The binder, a nanobody, covers a surface where a helix bearing acidic and aromatic side chains runs into an acidic loop and a β-strand, with an arginine on a neighbouring helix. This surface belongs to a Halobacteriales protein of the haloacid dehalogenase superfamily, subfamily IA.

Target sequence: MYDAVIFDNDGVLTYLTEIDVLERAIETTFGEFGVADPPAEDIEALHHLTIDDLEAVADSYGFDPAAFWRRRDRNAALAQQAEIRAGRKPAFDDVDVLDGLDVPVGVVSNNQAELVAYVVDYYGLDAVDVAIGRQPTLSGLRTKKPDPSMIETVRSRLGVDEPLYVGDSQSDIVAADRAGIDSAFVRRSHRRDAELSTPATHEIEDLRGLPELVEAGE

Starting nanobody: EVQLVESGGGVVQPGGSLRLSCAASGFTFSDAFLYWYRQAAGIERELIASIGLLGRTKYVDSVKGRFTISRDNSENTMYLQMNSLRAEDTGLYYCASGSPGEVVFGPSDPAYWGQGTLVTVSS

Co-folded model of the target and the binder:
Amino acid sequence: MYDAVIFDNDGVLTYLTEIDVLERAIETTFGEFGVADPPAEDIEALHHLTIDDLEAVADSYGFDPAAFWRRRDRNAALAQQAEIRAGRKPAFDDVDVLDGLDVPVGVVSNNQAELVAYVVDYYGLDAVDVAIGRQPTLSGLRTKKPDPSMIETVRSRLGVDEPLYVGDSQSDIVAADRAGIDSAFVRRSHRRDAELSTPATHEIEDLRGLPELVEAGE
Amino acid sequence: EVQLVESGGGVVQPGGSLRLSCAASGFTFSDAFLYWYRQAAGIERELIASIGLLGRTKYVDSVKGRFTISRDNSENTMYLQMNSLRAEDTGLYYCASGSPGEVVFGPSDPAYWGQGTLVTVSS
Repeated sequence: MYDAVIFDNDGVLTYLTEIDVLERAIETTFGEFGVADPPAEDIEALHHLTIDDLEAVADSYGFDPAAFWRRRDRNAALAQQAEIRAGRKPAFDDVDVLDGLDVPVGVVSNNQAELVAYVVDYYGLDAVDVAIGRQPTLSGLRTKKPDPSMIETVRSRLGVDEPLYVGDSQSDIVAADRAGIDSAFVRRSHRRDAELSTPATHEIEDLRGLPELVEAGE
Repeated sequence: EVQLVESGGGVVQPGGSLRLSCAASGFTFSDAFLYWYRQAAGIERELIASIGLLGRTKYVDSVKGRFTISRDNSENTMYLQMNSLRAEDTGLYYCASGSPGEVVFGPSDPAYWGQGTLVTVSS
């Protein structure tokens, strides 16, 4: 029996953000650091959330990587908040399922911590007991999924032993496996053709499949 | 350095009102979830109210309709208006804050805490 459910955000609770939005946030950050019209290659490198790409780009321009990344994440969070307010990054219509699960609920996301808190508040996700996203630091980049650290933190903060982790990507399933907990893969339309090298414990079409899993005690 | 400083506690008769304030500094106040906890003597602290960055509020049943949490981002200050106070509301009241982007509601502790302000409801 699962004693909690922990959710990814992007592609599970809310729709994905359009890549152009995130890339424009990176362009804005370059401009704030004195670089107009950065090469597309540098923008793309900073989209991938890797510390190696960040350090390489920062070194080539002489930026402090931590300062640049903190600003880059702030700009990305603000841009995504604007998309939410405009209706372009909505919650999925099945998030109401969270209200009926009768176990503690957590959220873990590789998206900016500021954006995750905004999602919980904006969409009124009142069932959520603990939510964390990626901190805008070099340490945050090192500990993002598929690293199990954020899942382990939420498990500890919820005070539970056997949570079910719900995600829509390979990094979600790997992170759950590394944390030693079961997973449910949500095969949303944007993941129709996804292939998992590490299999999930369960596969569901959408969140409406969760109540029966939680009641079955797996 | 993060600081949360409560004020406004005191002695009040049953049915009375108090307004608590929590002045915050050292973090981006507008990006944080904010909380009031209380602790009666010999009991664990309990979360009683929370307010999100957009102003969405949550309350435990024992205070719903009597307490109102609010925030003023321009003054980096959170408030708790307590009306229709009862003897069981007596305790030490703490303000608390998550790190920017953290949401905590339940048994886990937020990242930052004030020192508390005492509220005594006595006839």

All structures and binding effects here are computed, so experiments might show something different. Numbering runs sequentially along each chain, without an antibody scheme. Substitutions are always in the binder, and each candidate is compared with the parent, the best design so far, which is replaced only by a better one.

Problem: In CDR1, D31 forms a salt bridge with target R74 and lies near the like-charged target E114. In CDR2, L54 rests against target Y118, D121 and Y122, with a backbone hydrogen bond to D121. Would you expect D31R/L54Y to destabilise the binder–target complex?

Solution: Yes, the complex is likely much less stable. The binder cannot be placed reliably, so its new contacts are unknown. Arginine may repel target R74, or tyrosine may be too bulky for the helix surface.

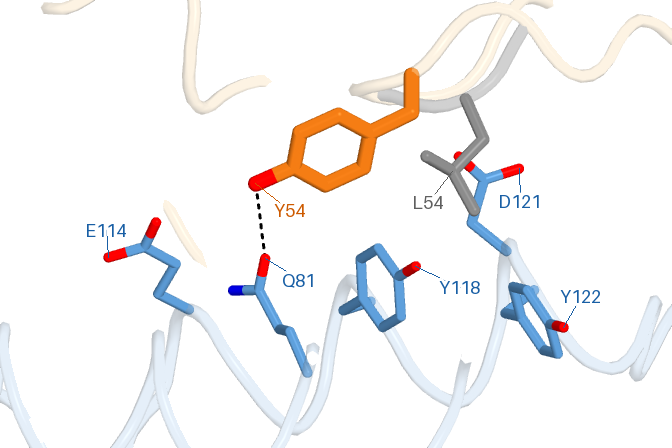
L54Y near target Y118, D121 and Y122, with the old side chain gray, the new one orange and target residues blue. In every panel, a dashed line is a polar contact in that particular model; some don't hold up in repeat predictions, and the text doesn't count them.

Problem: D31 pairs with target R74 beside target E114, while D109 in CDR3 makes no lasting contact. Would D31T/D109V help or hurt the interaction with the target?

Solution: It is predicted to help, and both substitutions carry forward. T31 leans on target E114, and the backbone of binder P100 gains a hydrogen bond to target Q135. Shedding negative charge may suit this acidic surface, but neither substitution can be credited alone.

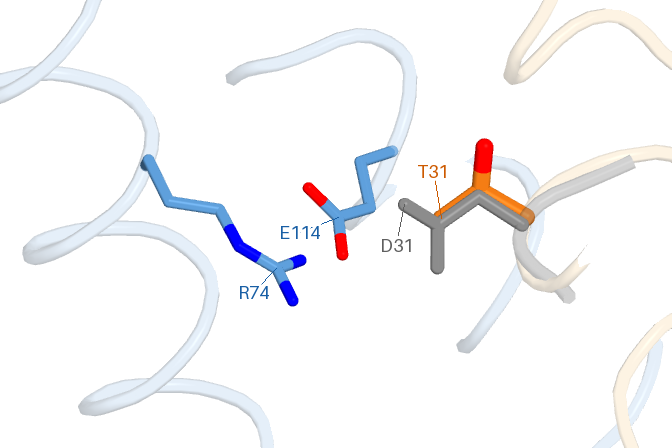
D31T beside target R74 and E114.

Problem: G52 in CDR2 only grazes target D121. Does binding survive G52R intact?

Solution: No, predicted binding weakens sharply. R52 contacts target D121 and forms a salt bridge with target D126, but binder R56 leaves target G124 and binder K58 loses its hydrogen bond to the D126 backbone. The long side chain seems to win its salt bridge by displacing its neighbours.

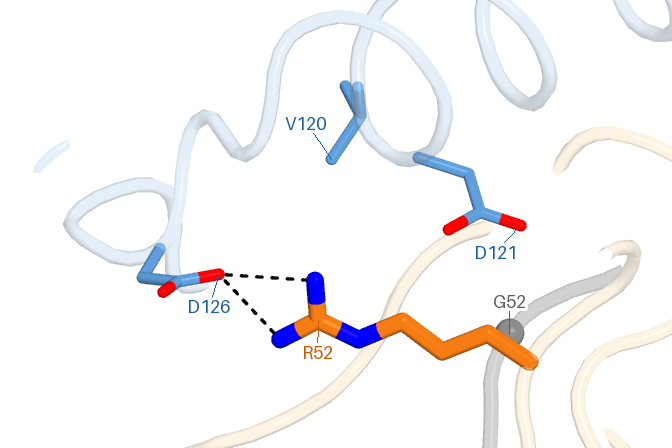
G52R with target V120, D121 and D126.

Problem: In CDR3, E102 forms a salt bridge with target R157, and G106 has no regular partner. Would you expect E102Y/G106H to destabilise the complex?

Solution: Yes, it is likely destabilised by a wide margin. Y102 lies against target I132 and R157 and hydrogen-bonds to the arginine, while H106 brushes target D129 and L158. A neutral hydrogen bond may be a poor exchange for a charge pair, though losing glycine's flexibility could also matter.

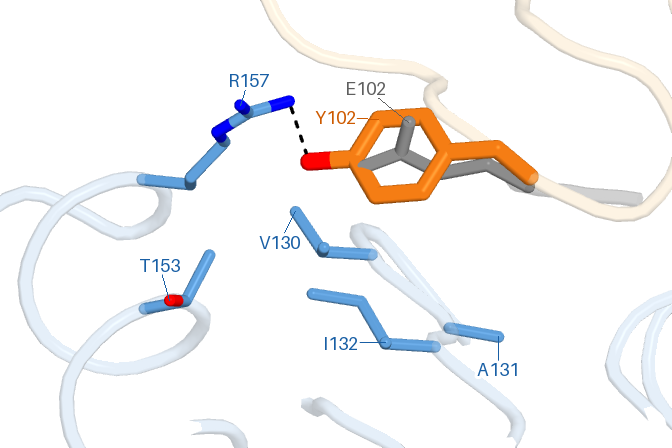
E102Y near target A131, I132 and R157.

Problem: L54 touches target Y118, D121 and Y122. V103 in CDR3 nestles among target A117, V120 and A131, bonding backbone to backbone with A131. Would L54I/V103F help or hurt the interaction?

Solution: It is expected to hurt. I54 keeps the same partners, while F103 keeps the backbone bond but trades target A117 for V128. Binder R56 gains contact with target D121, yet binder P100, F105 and S108 each lose a contact, suggesting that the larger ring pushes CDR3 out of place.

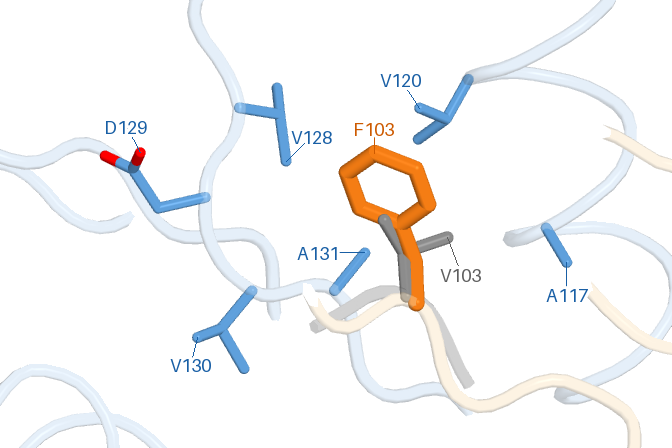
V103F among target A117, V120, V128 and A131.

Problem: R56 in CDR2 lies against target G124 and forms a salt bridge with target D126. Does binding survive R56Y intact?

Solution: No, modelled binding is far weaker, and no dependable arrangement of the complex emerges. Tyrosine cannot supply a positive charge, which probably helps hold CDR2 to the acidic loop.

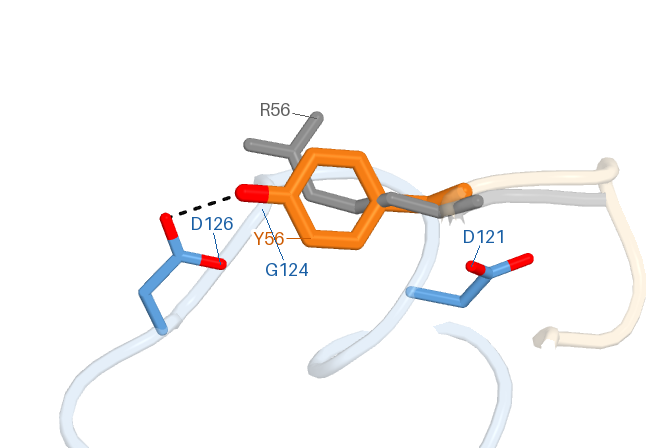
R56Y with target D121, G124 and D126.

Problem: G52 skims target D121, and neighbouring L53 covers target A117 and Y118 while its backbone bonds to D121. Would you expect G52D/L53Y to destabilise the complex?

Solution: Yes, the complex is likely destabilised. The binder shifts, bringing both new residues against target E114. Binder T31 moves to target Q135 and P136, binder F33 exchanges target D121 for A113, and binder L54 loses target Y118. Repulsion between D52 and target D121, or tyrosine's bulk, could drive the move.

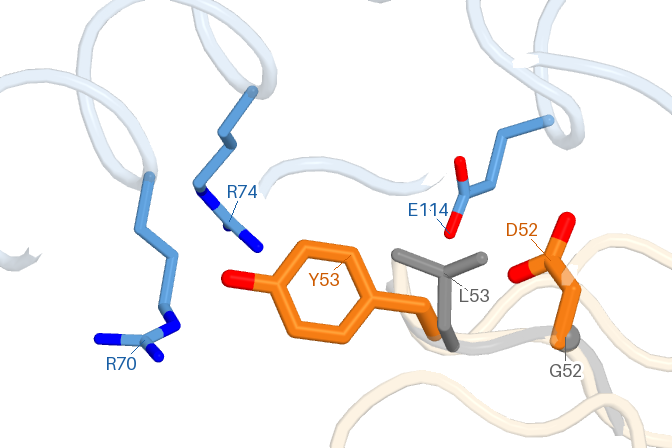
G52D/L53Y near target R70, R74 and E114, with the old binder laid onto the new pose.

Problem: F33 in CDR1 sets its ring against target A117 and D121. Would F33L help or hurt the interaction?

Solution: It is predicted to hurt badly, leaving the binder's position uncertain. Leucine is also hydrophobic, so the broad, flat shape of phenylalanine appears to be what suits this stretch of helix.

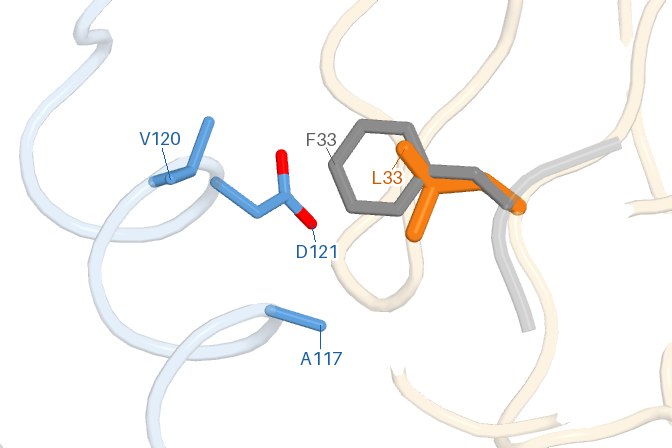
F33L beside target A117, V120 and D121.

Problem: E102 pairs with target R157, and P107 in CDR3 lightly touches target R157 and L158. Does binding survive E102S/P107E intact?

Solution: No, computed binding falls steeply. S102 hydrogen-bonds to target R157, and E107 finds no consistent partner. The lost salt bridge is a plausible cause, since tyrosine at 102 also offers only a neutral bond, although neither candidate isolates that position.

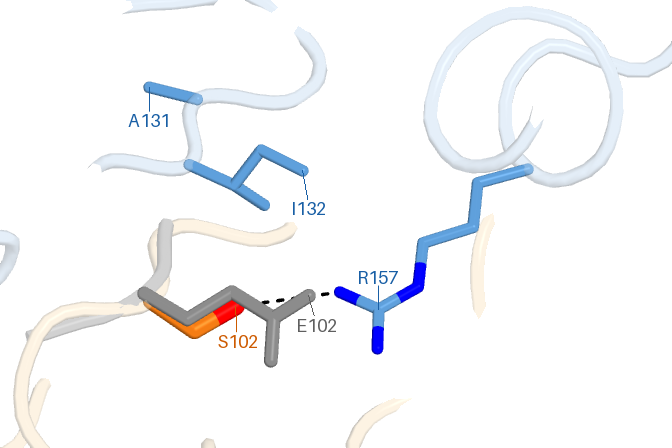
E102S with target A131, I132 and R157.

Problem: F33 contacts target A117 and D121, while S108 in CDR3 touches target R157 and hydrogen-bonds to its backbone. Would you expect F33Y/S108E to destabilise the complex?

Solution: Yes, a large loss of stability is likely. Y33 retains the ring contacts and adds a hydrogen bond to the target D121 backbone, but E108 disengages and binder L53 loses target Y118. Crowding by the new hydroxyl, loss of serine's bond, or both may be responsible.

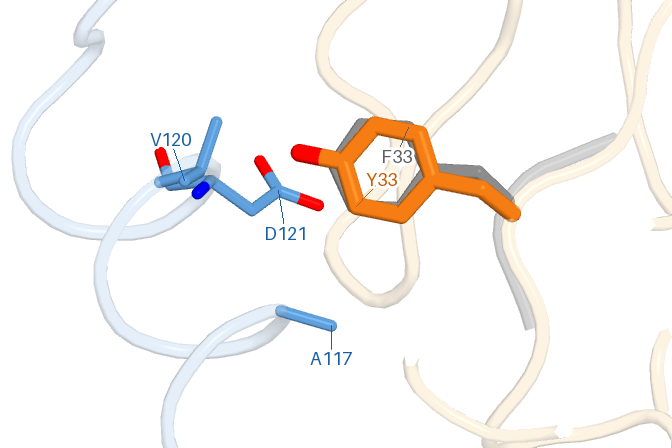
F33Y beside target A117, V120 and D121.

Problem: In CDR3, S99 has no persistent target contact, and P107 grazes target R157 and L158. Would S99R/P107E help or hurt the interaction?

Solution: It is predicted to help, and this candidate becomes the parent. The contacts do not explain why: R99 sits near the like-charged target R157, E107 merely brushes the same partners, and binder P100 loses its bond to target Q135. Still, P107E is tolerated here, which casts more suspicion on E102S in the earlier pairing.

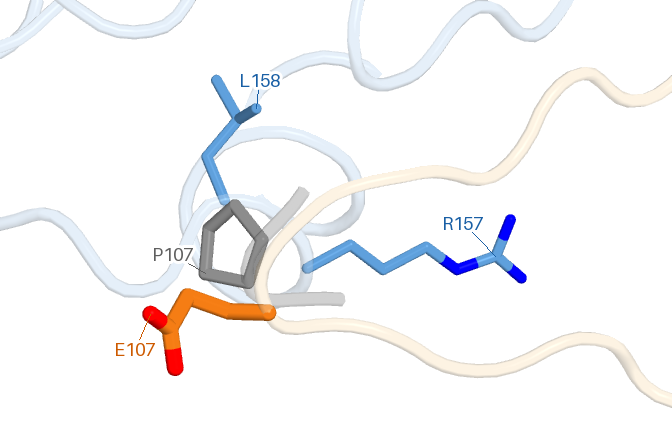
P107E near target R157 and L158.

Problem: L54 rests on target Y118, D121 and Y122, and S108 on target R157. Does binding survive L54V/S108E intact?

Solution: No, it is expected to weaken. Both new residues keep those partners, and binder R56 even gains contact with target D121, including a hydrogen bond, so the contacts offer no clear reason. Valine, like isoleucine, branches next to the backbone and might strain CDR2, or glutamate may fit poorly at 108.

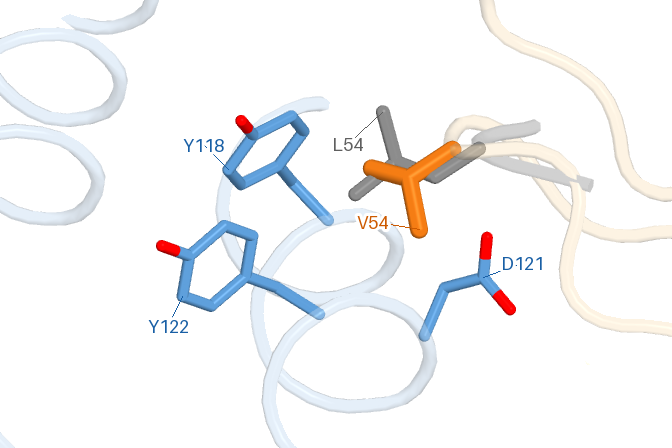
L54V with target Y118, D121 and Y122.

Problem: R99 lies near target R157, while F105 in CDR3 presses against target D129 and bonds to it backbone to backbone. Would you expect R99G/F105N to destabilise the complex?

Solution: Yes, it is likely destabilised severely. N105 keeps both interactions and adds a hydrogen bond to the target V128 backbone. G99 has no stable partner, and binder S108 swaps its packing against target R157 for a bond to that residue's backbone. Lost aromatic surface or a floppier loop may outweigh the new bonds.

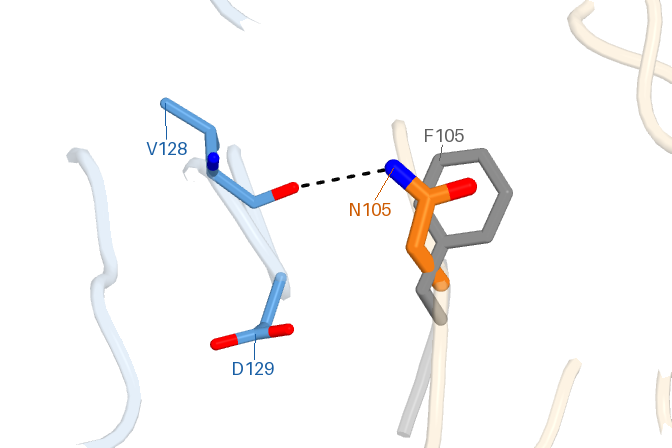
F105N beside target V128 and D129.

Problem: L54 still meets target Y118, D121 and Y122, its backbone bonded to D121. Would L54A help or hurt the interaction?

Solution: It is predicted to help, and the substitution is kept. A54 preserves all those contacts. Binder R56 now touches target D121 and bonds to it through its own backbone, while binder K58 trades its bond to the target D126 backbone for a salt bridge. A smaller side chain probably lets CDR2 settle closer.

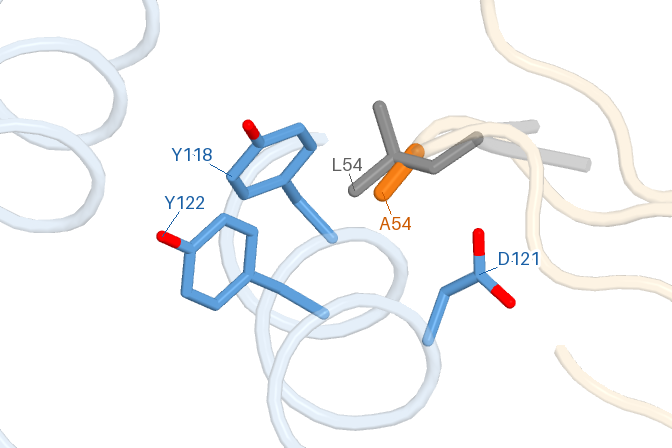
L54A with target Y118, D121 and Y122.

Problem: T31 leans on target E114. Does binding survive T31E intact?

Solution: Yes, predicted binding is about the same, and the parent stays. E31 forms a salt bridge with target R74 but also touches the like-charged target E114, so attraction and repulsion may roughly cancel.

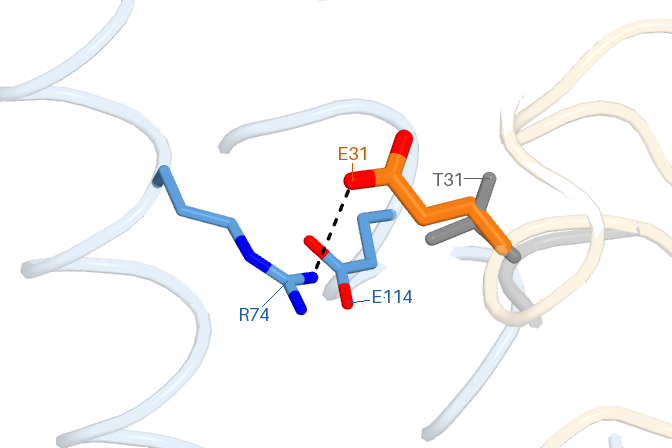
T31E beside target R74 and E114.

The best design overall carries D31T/L54A/S99R/P107E/D109V. It is predicted to bind far better than the starting nanobody, with a confidently modelled interface.

Final sequence: EVQLVESGGGVVQPGGSLRLSCAASGFTFSTAFLYWYRQAAGIERELIASIGLAGRTKYVDSVKGRFTISRDNSENTMYLQMNSLRAEDTGLYYCASGRPGEVVFGESVPAYWGQGTLVTVSS

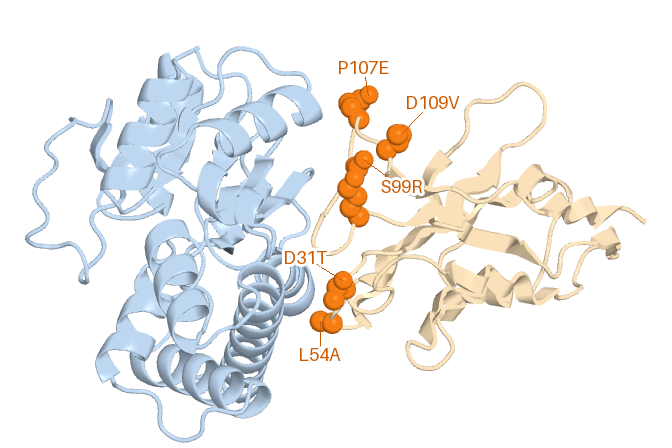
The whole final complex, with the target pale blue, the binder pale orange and side chains that differ from the start as orange spheres.

Along the target helix, the predictions favor phenylalanine at binder position 33, leucine at 53 and a small alanine at 54, with the CDR2 backbone hydrogen-bonding to target D121. Glycine at 52 appears to leave room for binder R56 and K58 to pair their positive charges with target D126. Position 31 is more forgiving, accepting threonine or glutamate.

Along the target strand, they favor a compact V103 and an aromatic F105, whose backbones bond to target A131 and D129, with an acidic E102 and a small S108 facing target R157. These CDR3 preferences are less certain because they come from paired substitutions, as does the support for binder R99, E107 and V109.

The predictions argue against placing charge or bulk at 52, enlarging 54, removing the ring at 33, and neutralising 56 or, probably, 102. On this surface, an added hydrogen bond or salt bridge seldom appears to repay the disturbance of contacts already in place.